Scientist: A histidine near the end of a helix marks the site on our target, the adaptor protein ClpS core domain-containing protein from Winkia.

The target sequence is: MRPKLAAQHVWSVQIWDDPVNLDPYLQRVLVKQFGLSLEAATERVALLRTRGKVSVATGPRERAEAIAAALHEYGISATVSQQFGD

The starting 74-residue minibinder is: MTLEEIIRALVRNYKRNRRQSIRIFRRRGDSEALRRALRRIERVAIEILFFVAEELGSKDREKALEEFQEALLQ

Computed backbone of the complex, before any changes:
């Protein structure tokens, strides 16, 4: 069981689908800048295309915000949001 | 997909990214970091615009940039 205060410490970074960032570019960014394996990055991008958005990281607010800000500087549409519960 | 449609998508993406980055950096109170981030976001948007324009066969970078800037005002 997680108290409400602890749940507010978990933030998600979501990437949003768009027609201007092609699969190889997204995969390269996820691998080189965010440490995913190529297999994981490929899966994340495929989910992005089918579902319109995909989570690529979770963690404390400051880390999630840093990841999202870095994604913006690569031209990738990203938002952060709080997760509630498990 | 036409160049015009891609420019509108790029403008939406750029505006969203700019807005989210402002929200993040203002919370941190570092105005120099914000200015640097906004310059990089704009630069990468223009780089994507030129790349896509070339892929679609457009040779007029200045016209593409003008259309991008015009779409930003809407």
């Amino acid at each position: 069981m997680r108290p409400k205060l602890a749940a507010q410490h978990v933030w998600s970074v979501q990437i949003w689908d768009d027609p201007v960032n092609l699969d190889p570019y997204l995969q390269r960014v996820l691998v080189k800048q965010f440490g995913l394996s190529l297999e994981a990055a490929t899966e994340r991008v495929a989910l992005l295309r089918t579902r319109g958005k995909v989570s690529v990281a979770t963690g404390p607010r400051e880390r999630a915000e840093a990841i999202a800000a870095a994604l913006h500087e690569y031209g990738i549409s990203a938002t952060v949001s709080q997760q509630f519960g498990d | 997909m036409t160049l015009e449609e891609i420019i509108r998508a790029l403008v939406r993406n750029y505006k969203r990214n700019r807005r989210q980055s402002i929200r993040i950096f203002r919370r941190r109170g570092d105005s120099e970091a914000l200015r640097r981030a906004l310059r990089r976001i704009e630069r990468v948007a223009i780089e994507i615009l030129f790349f896509v324009a070339e892929e679609l066969g457009s040779k007029d970078r200045e016209k593409a940039l003008e259309e991008f800037q015009e779409a930003l005002l809407q």

Colleague: That histidine is target H72. Every structure and binding outcome here comes from prediction, not measurement. We compare each variant with the parent, the best design so far.

Scientist: Binder F51, on helix 2, grazes target L22. Does F51L improve binding over the parent?

Colleague: Yes, predicted binding improves, and this becomes the parent. The leucine has no steady target contact, but binder N13 gains contact with target V20 and a hydrogen bond to target S77. Other contacts disappear, so the cause is unclear.

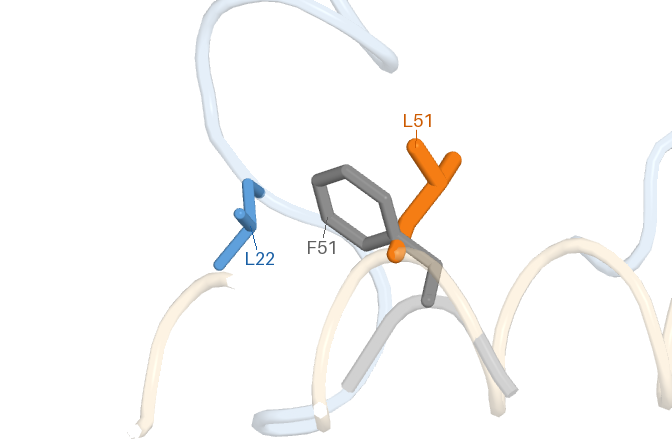
F51L near target L22, with the old side chain gray, the new one orange and the target blue. Dashes in these pictures mark polar contacts in a single prediction; some don't hold up in repeat predictions, and the text doesn't count them.

Scientist: Binder N13, on helix 1, touches target V20 and hydrogen-bonds to target D18, S77 and the G75 backbone. How does N13L bind compared with the parent?

Colleague: Far more weakly, by prediction, with no reliable placement on the target. Leucine's side chain cannot form hydrogen bonds, which probably leaves those polar partners unsatisfied.

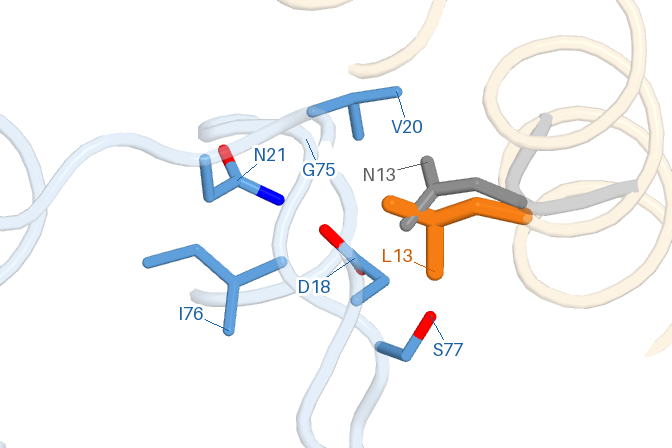
N13L laid onto the parent's pose, with target D18, V20, G75 and S77.

Scientist: Binder F25 rests against target A69. Should I prioritize F25E?

Colleague: No particular reason; expected binding is about unchanged. The glutamate sits near the like charge of target E73, and binder R28 loses its bond to the target E62 backbone, yet the ring seems dispensable.

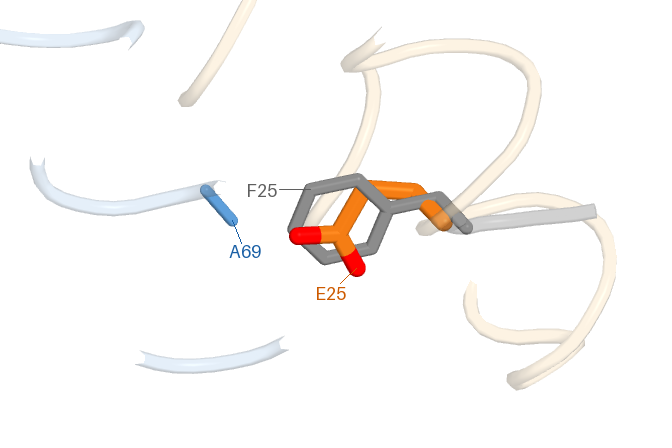
F25E beside target A69.

Scientist: Binder I41 lies against target H72 and E73. Is it correct that I41L outperforms the parent?

Colleague: No, it is predicted to underperform. Leucine touches the same residues, and binder S21 gains a hydrogen bond to target H72, so the contacts don't explain the decline.

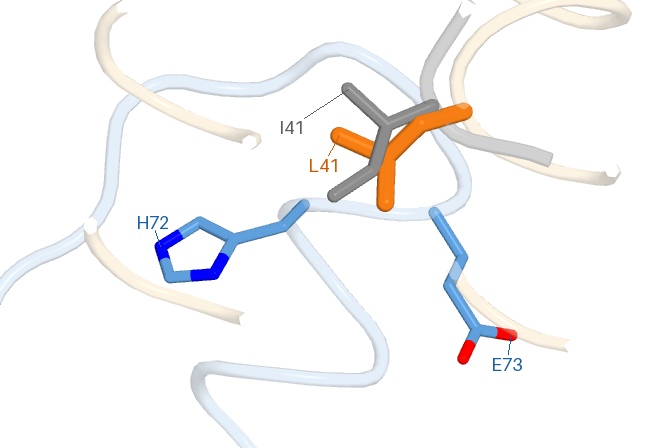
I41L with target H72 and E73.

Scientist: Binder N17 touches target H72, and binder A37 touches target E73. True or false: N17H with A37S would favor binding.

Colleague: False; the pair strongly disfavors modelled binding, and no convincing complex emerges. A histidine may crowd target H72, but I cannot separate the two swaps.

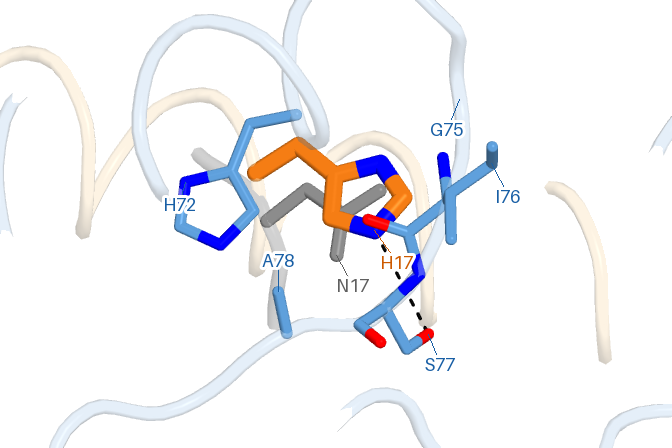
N17H with target H72, I76 and S77.

Scientist: Binder E55 leans on target L22. Does E55D compromise recognition?

Colleague: No, predicted recognition is essentially unaffected. The shorter aspartate makes no lasting target contact, suggesting that this one contributes little.

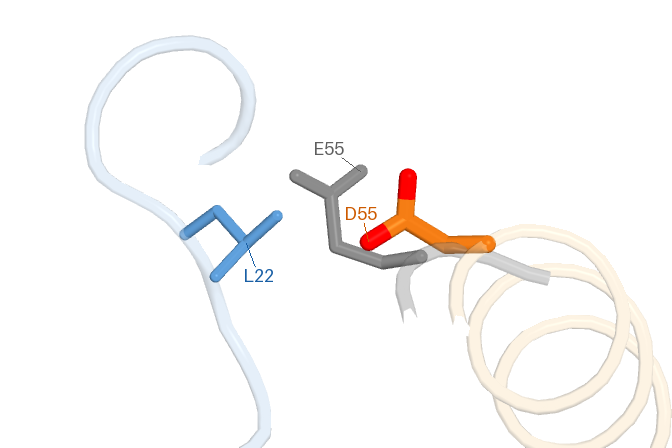
E55D near target L22.

Scientist: Back at binder I41, against target H72 and E73, does I41D improve binding?

Colleague: No, computed binding is on a par. Aspartate only brushes target H72, while binder R16 picks up target W16 and T79 and binder N13 loses its contact with target V20. Gains and losses may offset each other.

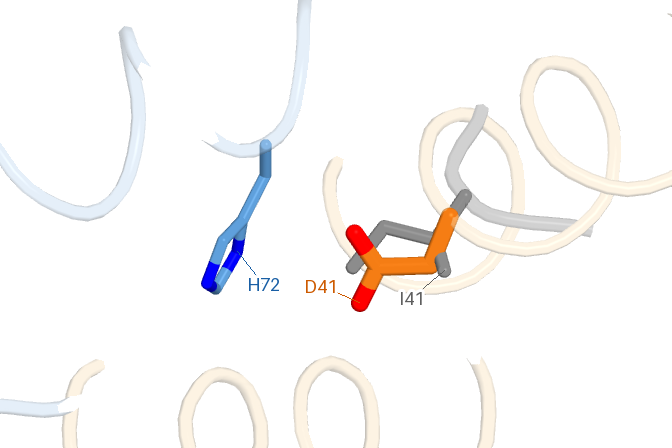
I41D near target H72, with the parent laid onto the new pose.

Scientist: And how does I41R, replacing that same isoleucine, compare with the parent?

Colleague: It is expected to bind far more weakly, and its position on the target is uncertain. Arginine might seem suited to target E73, but it is probably too long for a place that tolerates the small aspartate.

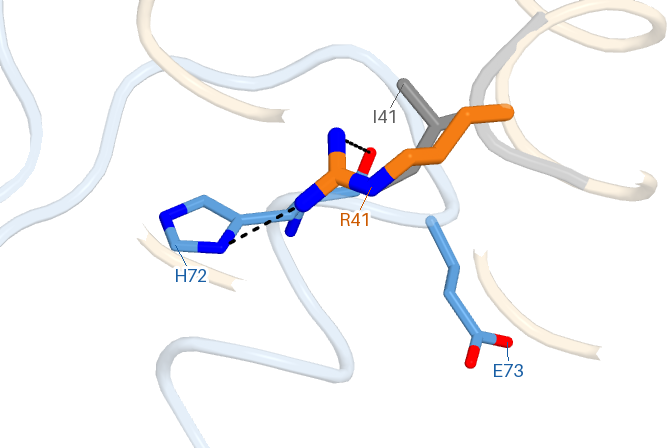
I41R with target H72 and E73.

Scientist: Binder M1 touches target P19, and binder N17 touches target H72. Should I prioritize M1Q with N17T?

Colleague: No particular reason; predicted binding holds level. The glutamine has no stable contact, while threonine meets target H72, I76 and S77. Binder Q20 gains hydrogen bonds to target H72, S77 and the A78 backbone, perhaps compensating as binder N13 loses its bonds to target D18 and S77.

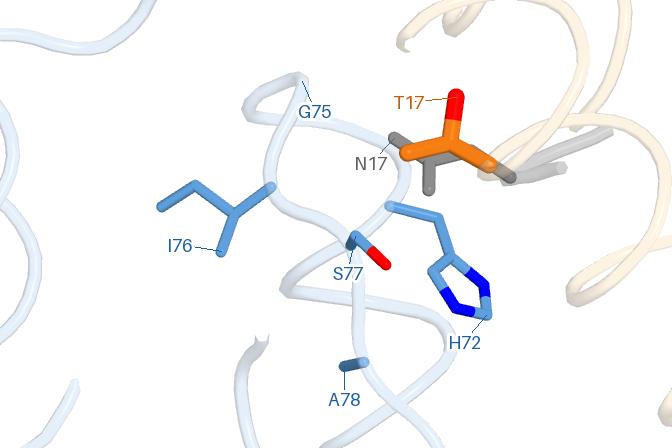
N17T with target H72, I76, S77 and A78.

Scientist: Binder L10 sits against target V20. Is it correct that L10Q outperforms the parent?

Colleague: No, modelled performance is on par. Glutamine still reaches target V20, with some reshuffling elsewhere. Its methylene groups may stand in for leucine's hydrocarbon.

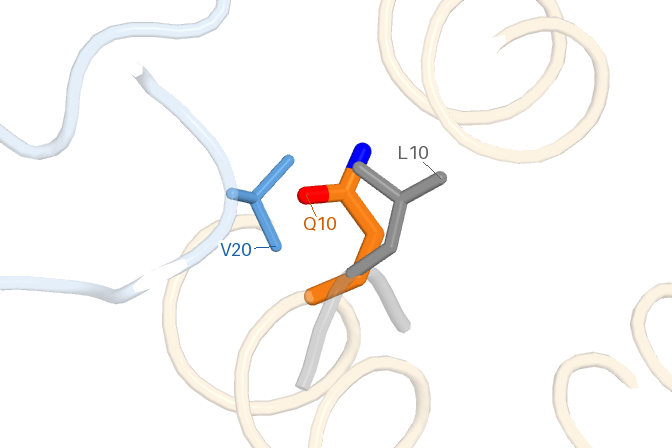
L10Q beside target V20.

Scientist: Binder R16 hydrogen-bonds to target S77. True or false: R16A would favor binding.

Colleague: False; it is predicted to disfavor binding. Alanine makes no steady contact, and binder N13 loses its bonds to target D18 and S77. The arginine may support this polar patch, though those N13 bonds also vanish without cost in the M1Q and N17T variant.

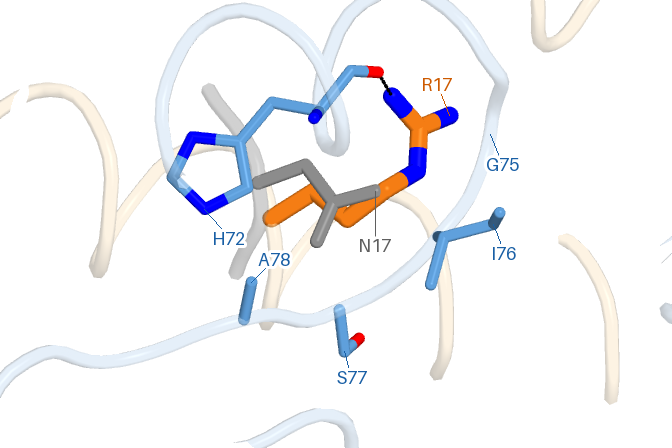
R16A near target S77.

Scientist: What about N17R, at the binder asparagine that touches target H72? Does it compromise recognition?

Colleague: Yes, predicted recognition is severely compromised, with no dependable bound arrangement. Since the threonine variant is tolerated and the histidine variant is not, room here is probably limited.

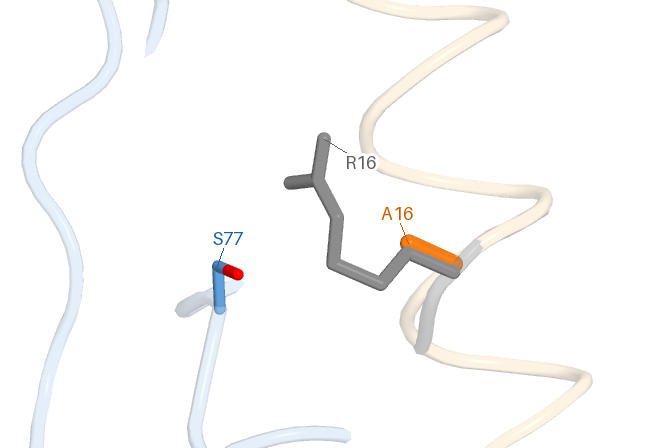
N17R with target H72, I76 and S77.

Scientist: Binder A9 nestles against target P19. Does A9E improve binding?

Colleague: No, computed binding declines sharply, and the binder finds no clear seat. A larger, negative side chain may fit poorly beside target P19 and the acidic D17 and D18.

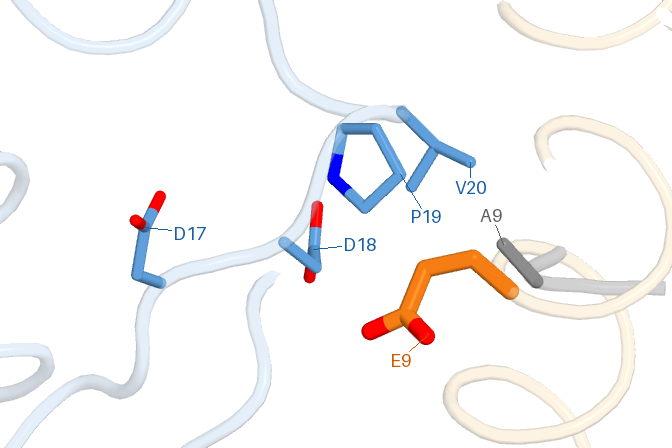
A9E laid onto the parent's pose, with target D17, D18, P19 and V20.

Scientist: Binder A9 meets target P19, while binder V44 meets target E73 and Y74. How does A9V with V44T bind?

Colleague: Much as the parent does, by prediction. Valine touches target P19 and V20, while threonine keeps the old partners and hydrogen-bonds to the target E73 backbone. Losses elsewhere, including the bond from binder R16 to target S77, may cancel these gains.

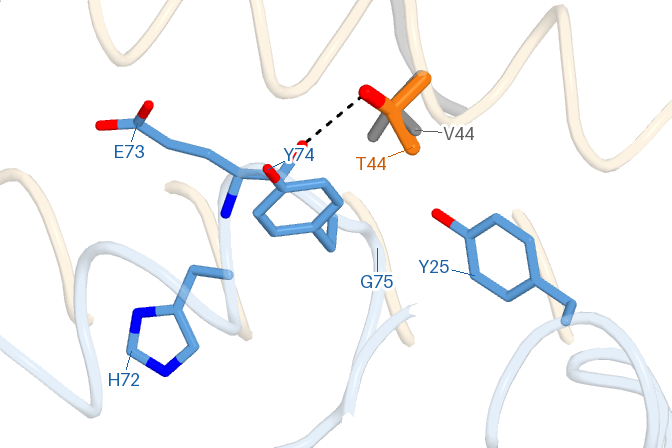
V44T with target Y25, E73 and Y74.

Scientist: Binder R40 forms a salt bridge with target E73, and binder L73, on helix 3, has no steady target contact. Should I prioritize R40K with L73A?

Colleague: Yes, predicted binding rises, and both swaps join F51L in the parent. Lysine keeps the salt bridge, and alanine stays off the target. The contacts don't explain the gain, and neither swap can take the credit alone.

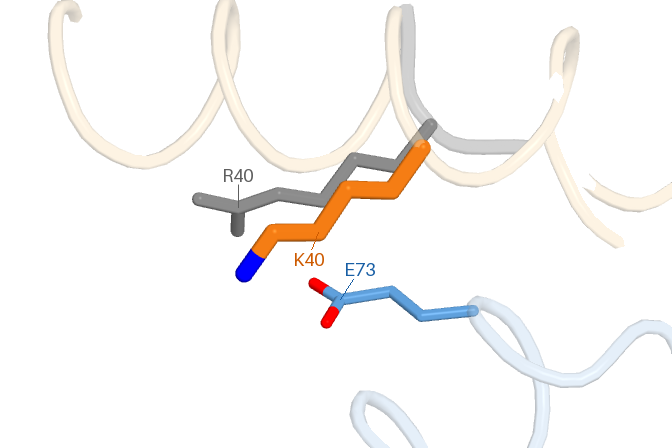
R40K beside target E73.

Scientist: Binder K40 now pairs with target E73. Is it correct that K40N outperforms this parent?

Colleague: No, expected performance is on par, so lysine stays. Asparagine touches target E73 and hydrogen-bonds to it, suggesting that a neutral polar partner can serve too.

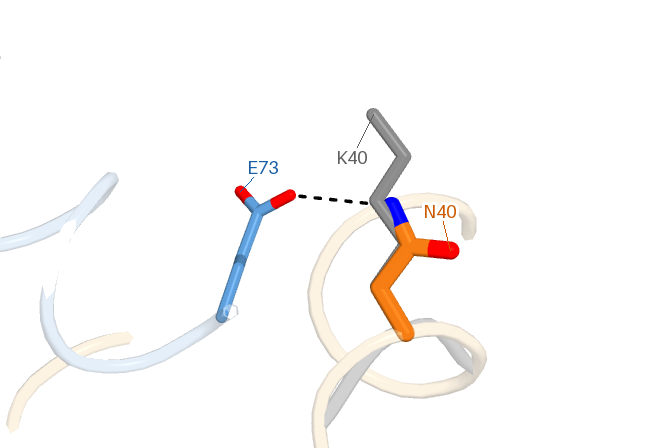
K40N beside target E73.

Scientist: Binder N13 still touches target V20 and bonds to target D18, G75 and S77, while binder F25 touches target A69. True or false: N13D with F25L would favor binding.

Colleague: False; modelled binding falls steeply, leaving no trustworthy pose. The swaps are not separated, but I suspect N13D, because position 25 tolerates glutamate. Like leucine, aspartate lacks asparagine's hydrogen-bond donor, and it also brings negative charge toward target D18.

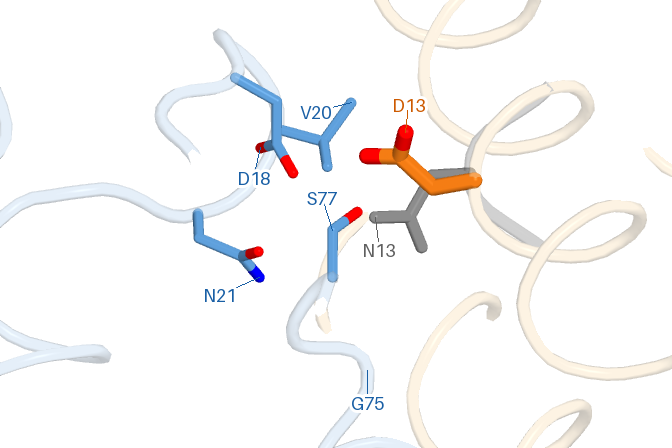
N13D laid onto the parent's pose, with target D18, V20, G75 and S77.

Scientist: Binder S21 only skims target H72. Does S21N compromise recognition?

Colleague: Yes, predicted recognition suffers. Asparagine touches target A69 and H72, hydrogen-bonding to the histidine and the alanine's backbone, while binder V44 loses target E73. The contacts offer no clear reason, and extra hydrogen bonds need not mean a better design.

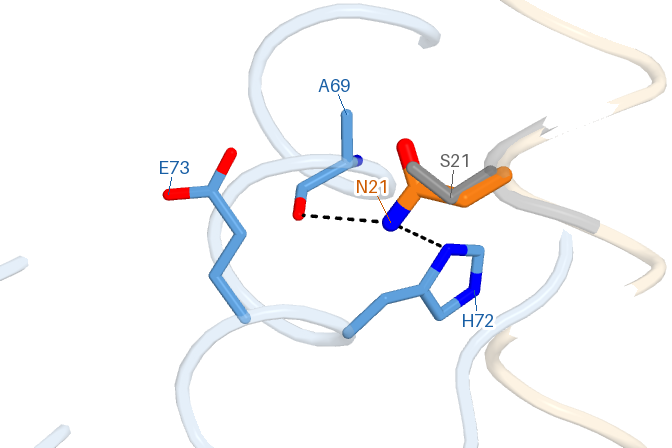
S21N with target A69, H72 and E73.

Scientist: Binder V44 lies against target E73 and Y74. Does V44A improve binding?

Colleague: Yes, computed binding improves, and the swap is kept. Alanine retains only target Y74. A smaller side chain may let helix 2 settle more comfortably, which would fit the lack of gain in the variant carrying valine-sized threonine.

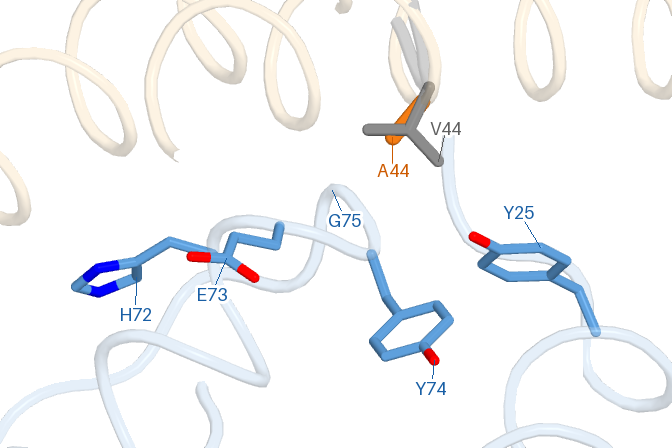
V44A with target Y25, E73, Y74 and G75.

Scientist: Which design comes out best overall?

Colleague: The one carrying R40K, V44A, F51L and L73A. It is predicted to bind far better than the start, with a confidently modelled interface.

Its sequence is: MTLEEIIRALVRNYKRNRRQSIRIFRRRGDSEALRRALRKIERAAIEILFLVAEELGSKDREKALEEFQEALAQ

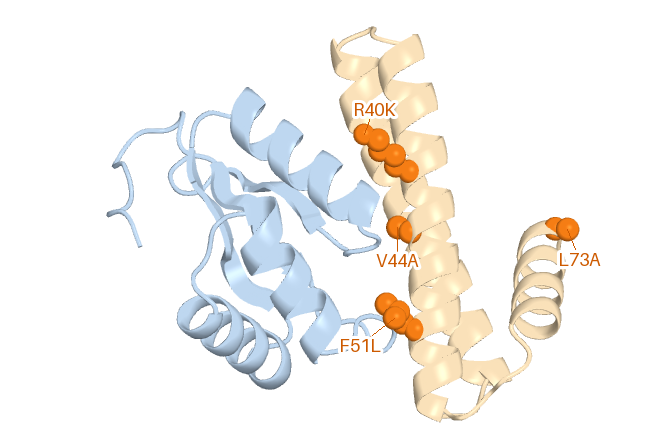
The final complex, with the target pale blue, the binder pale orange and the side chains changed from the start as orange spheres.

Scientist: So what does this target want from a binder?

Colleague: On helix 1, the predictions favor asparagine at binder position 13, bonding to target D18, S77 and the G75 backbone. They favor a compact residue at 17, asparagine or threonine, against target H72, along with a small nonpolar one at 9, arginine over alanine at 16 and serine over asparagine at 21.

On helix 2, they favor alanine at 44 against target Y74, and lysine or asparagine at 40 facing target E73. At 41, isoleucine and aspartate both fare better than leucine. Leucine is preferred to phenylalanine at 51, where it ends up touching target Y25.

In the final model, binder R27 and R28 also pair with target E65, binder E47 pairs with target R28, and binder I48 rests on target V20, Y25 and G75, though no swap tests these. Binder positions 10, 25 and 55 look forgiving. The predictions argue most strongly against losing the amide at 13, putting bulky side chains at 17, arginine at 41 or glutamate at 9.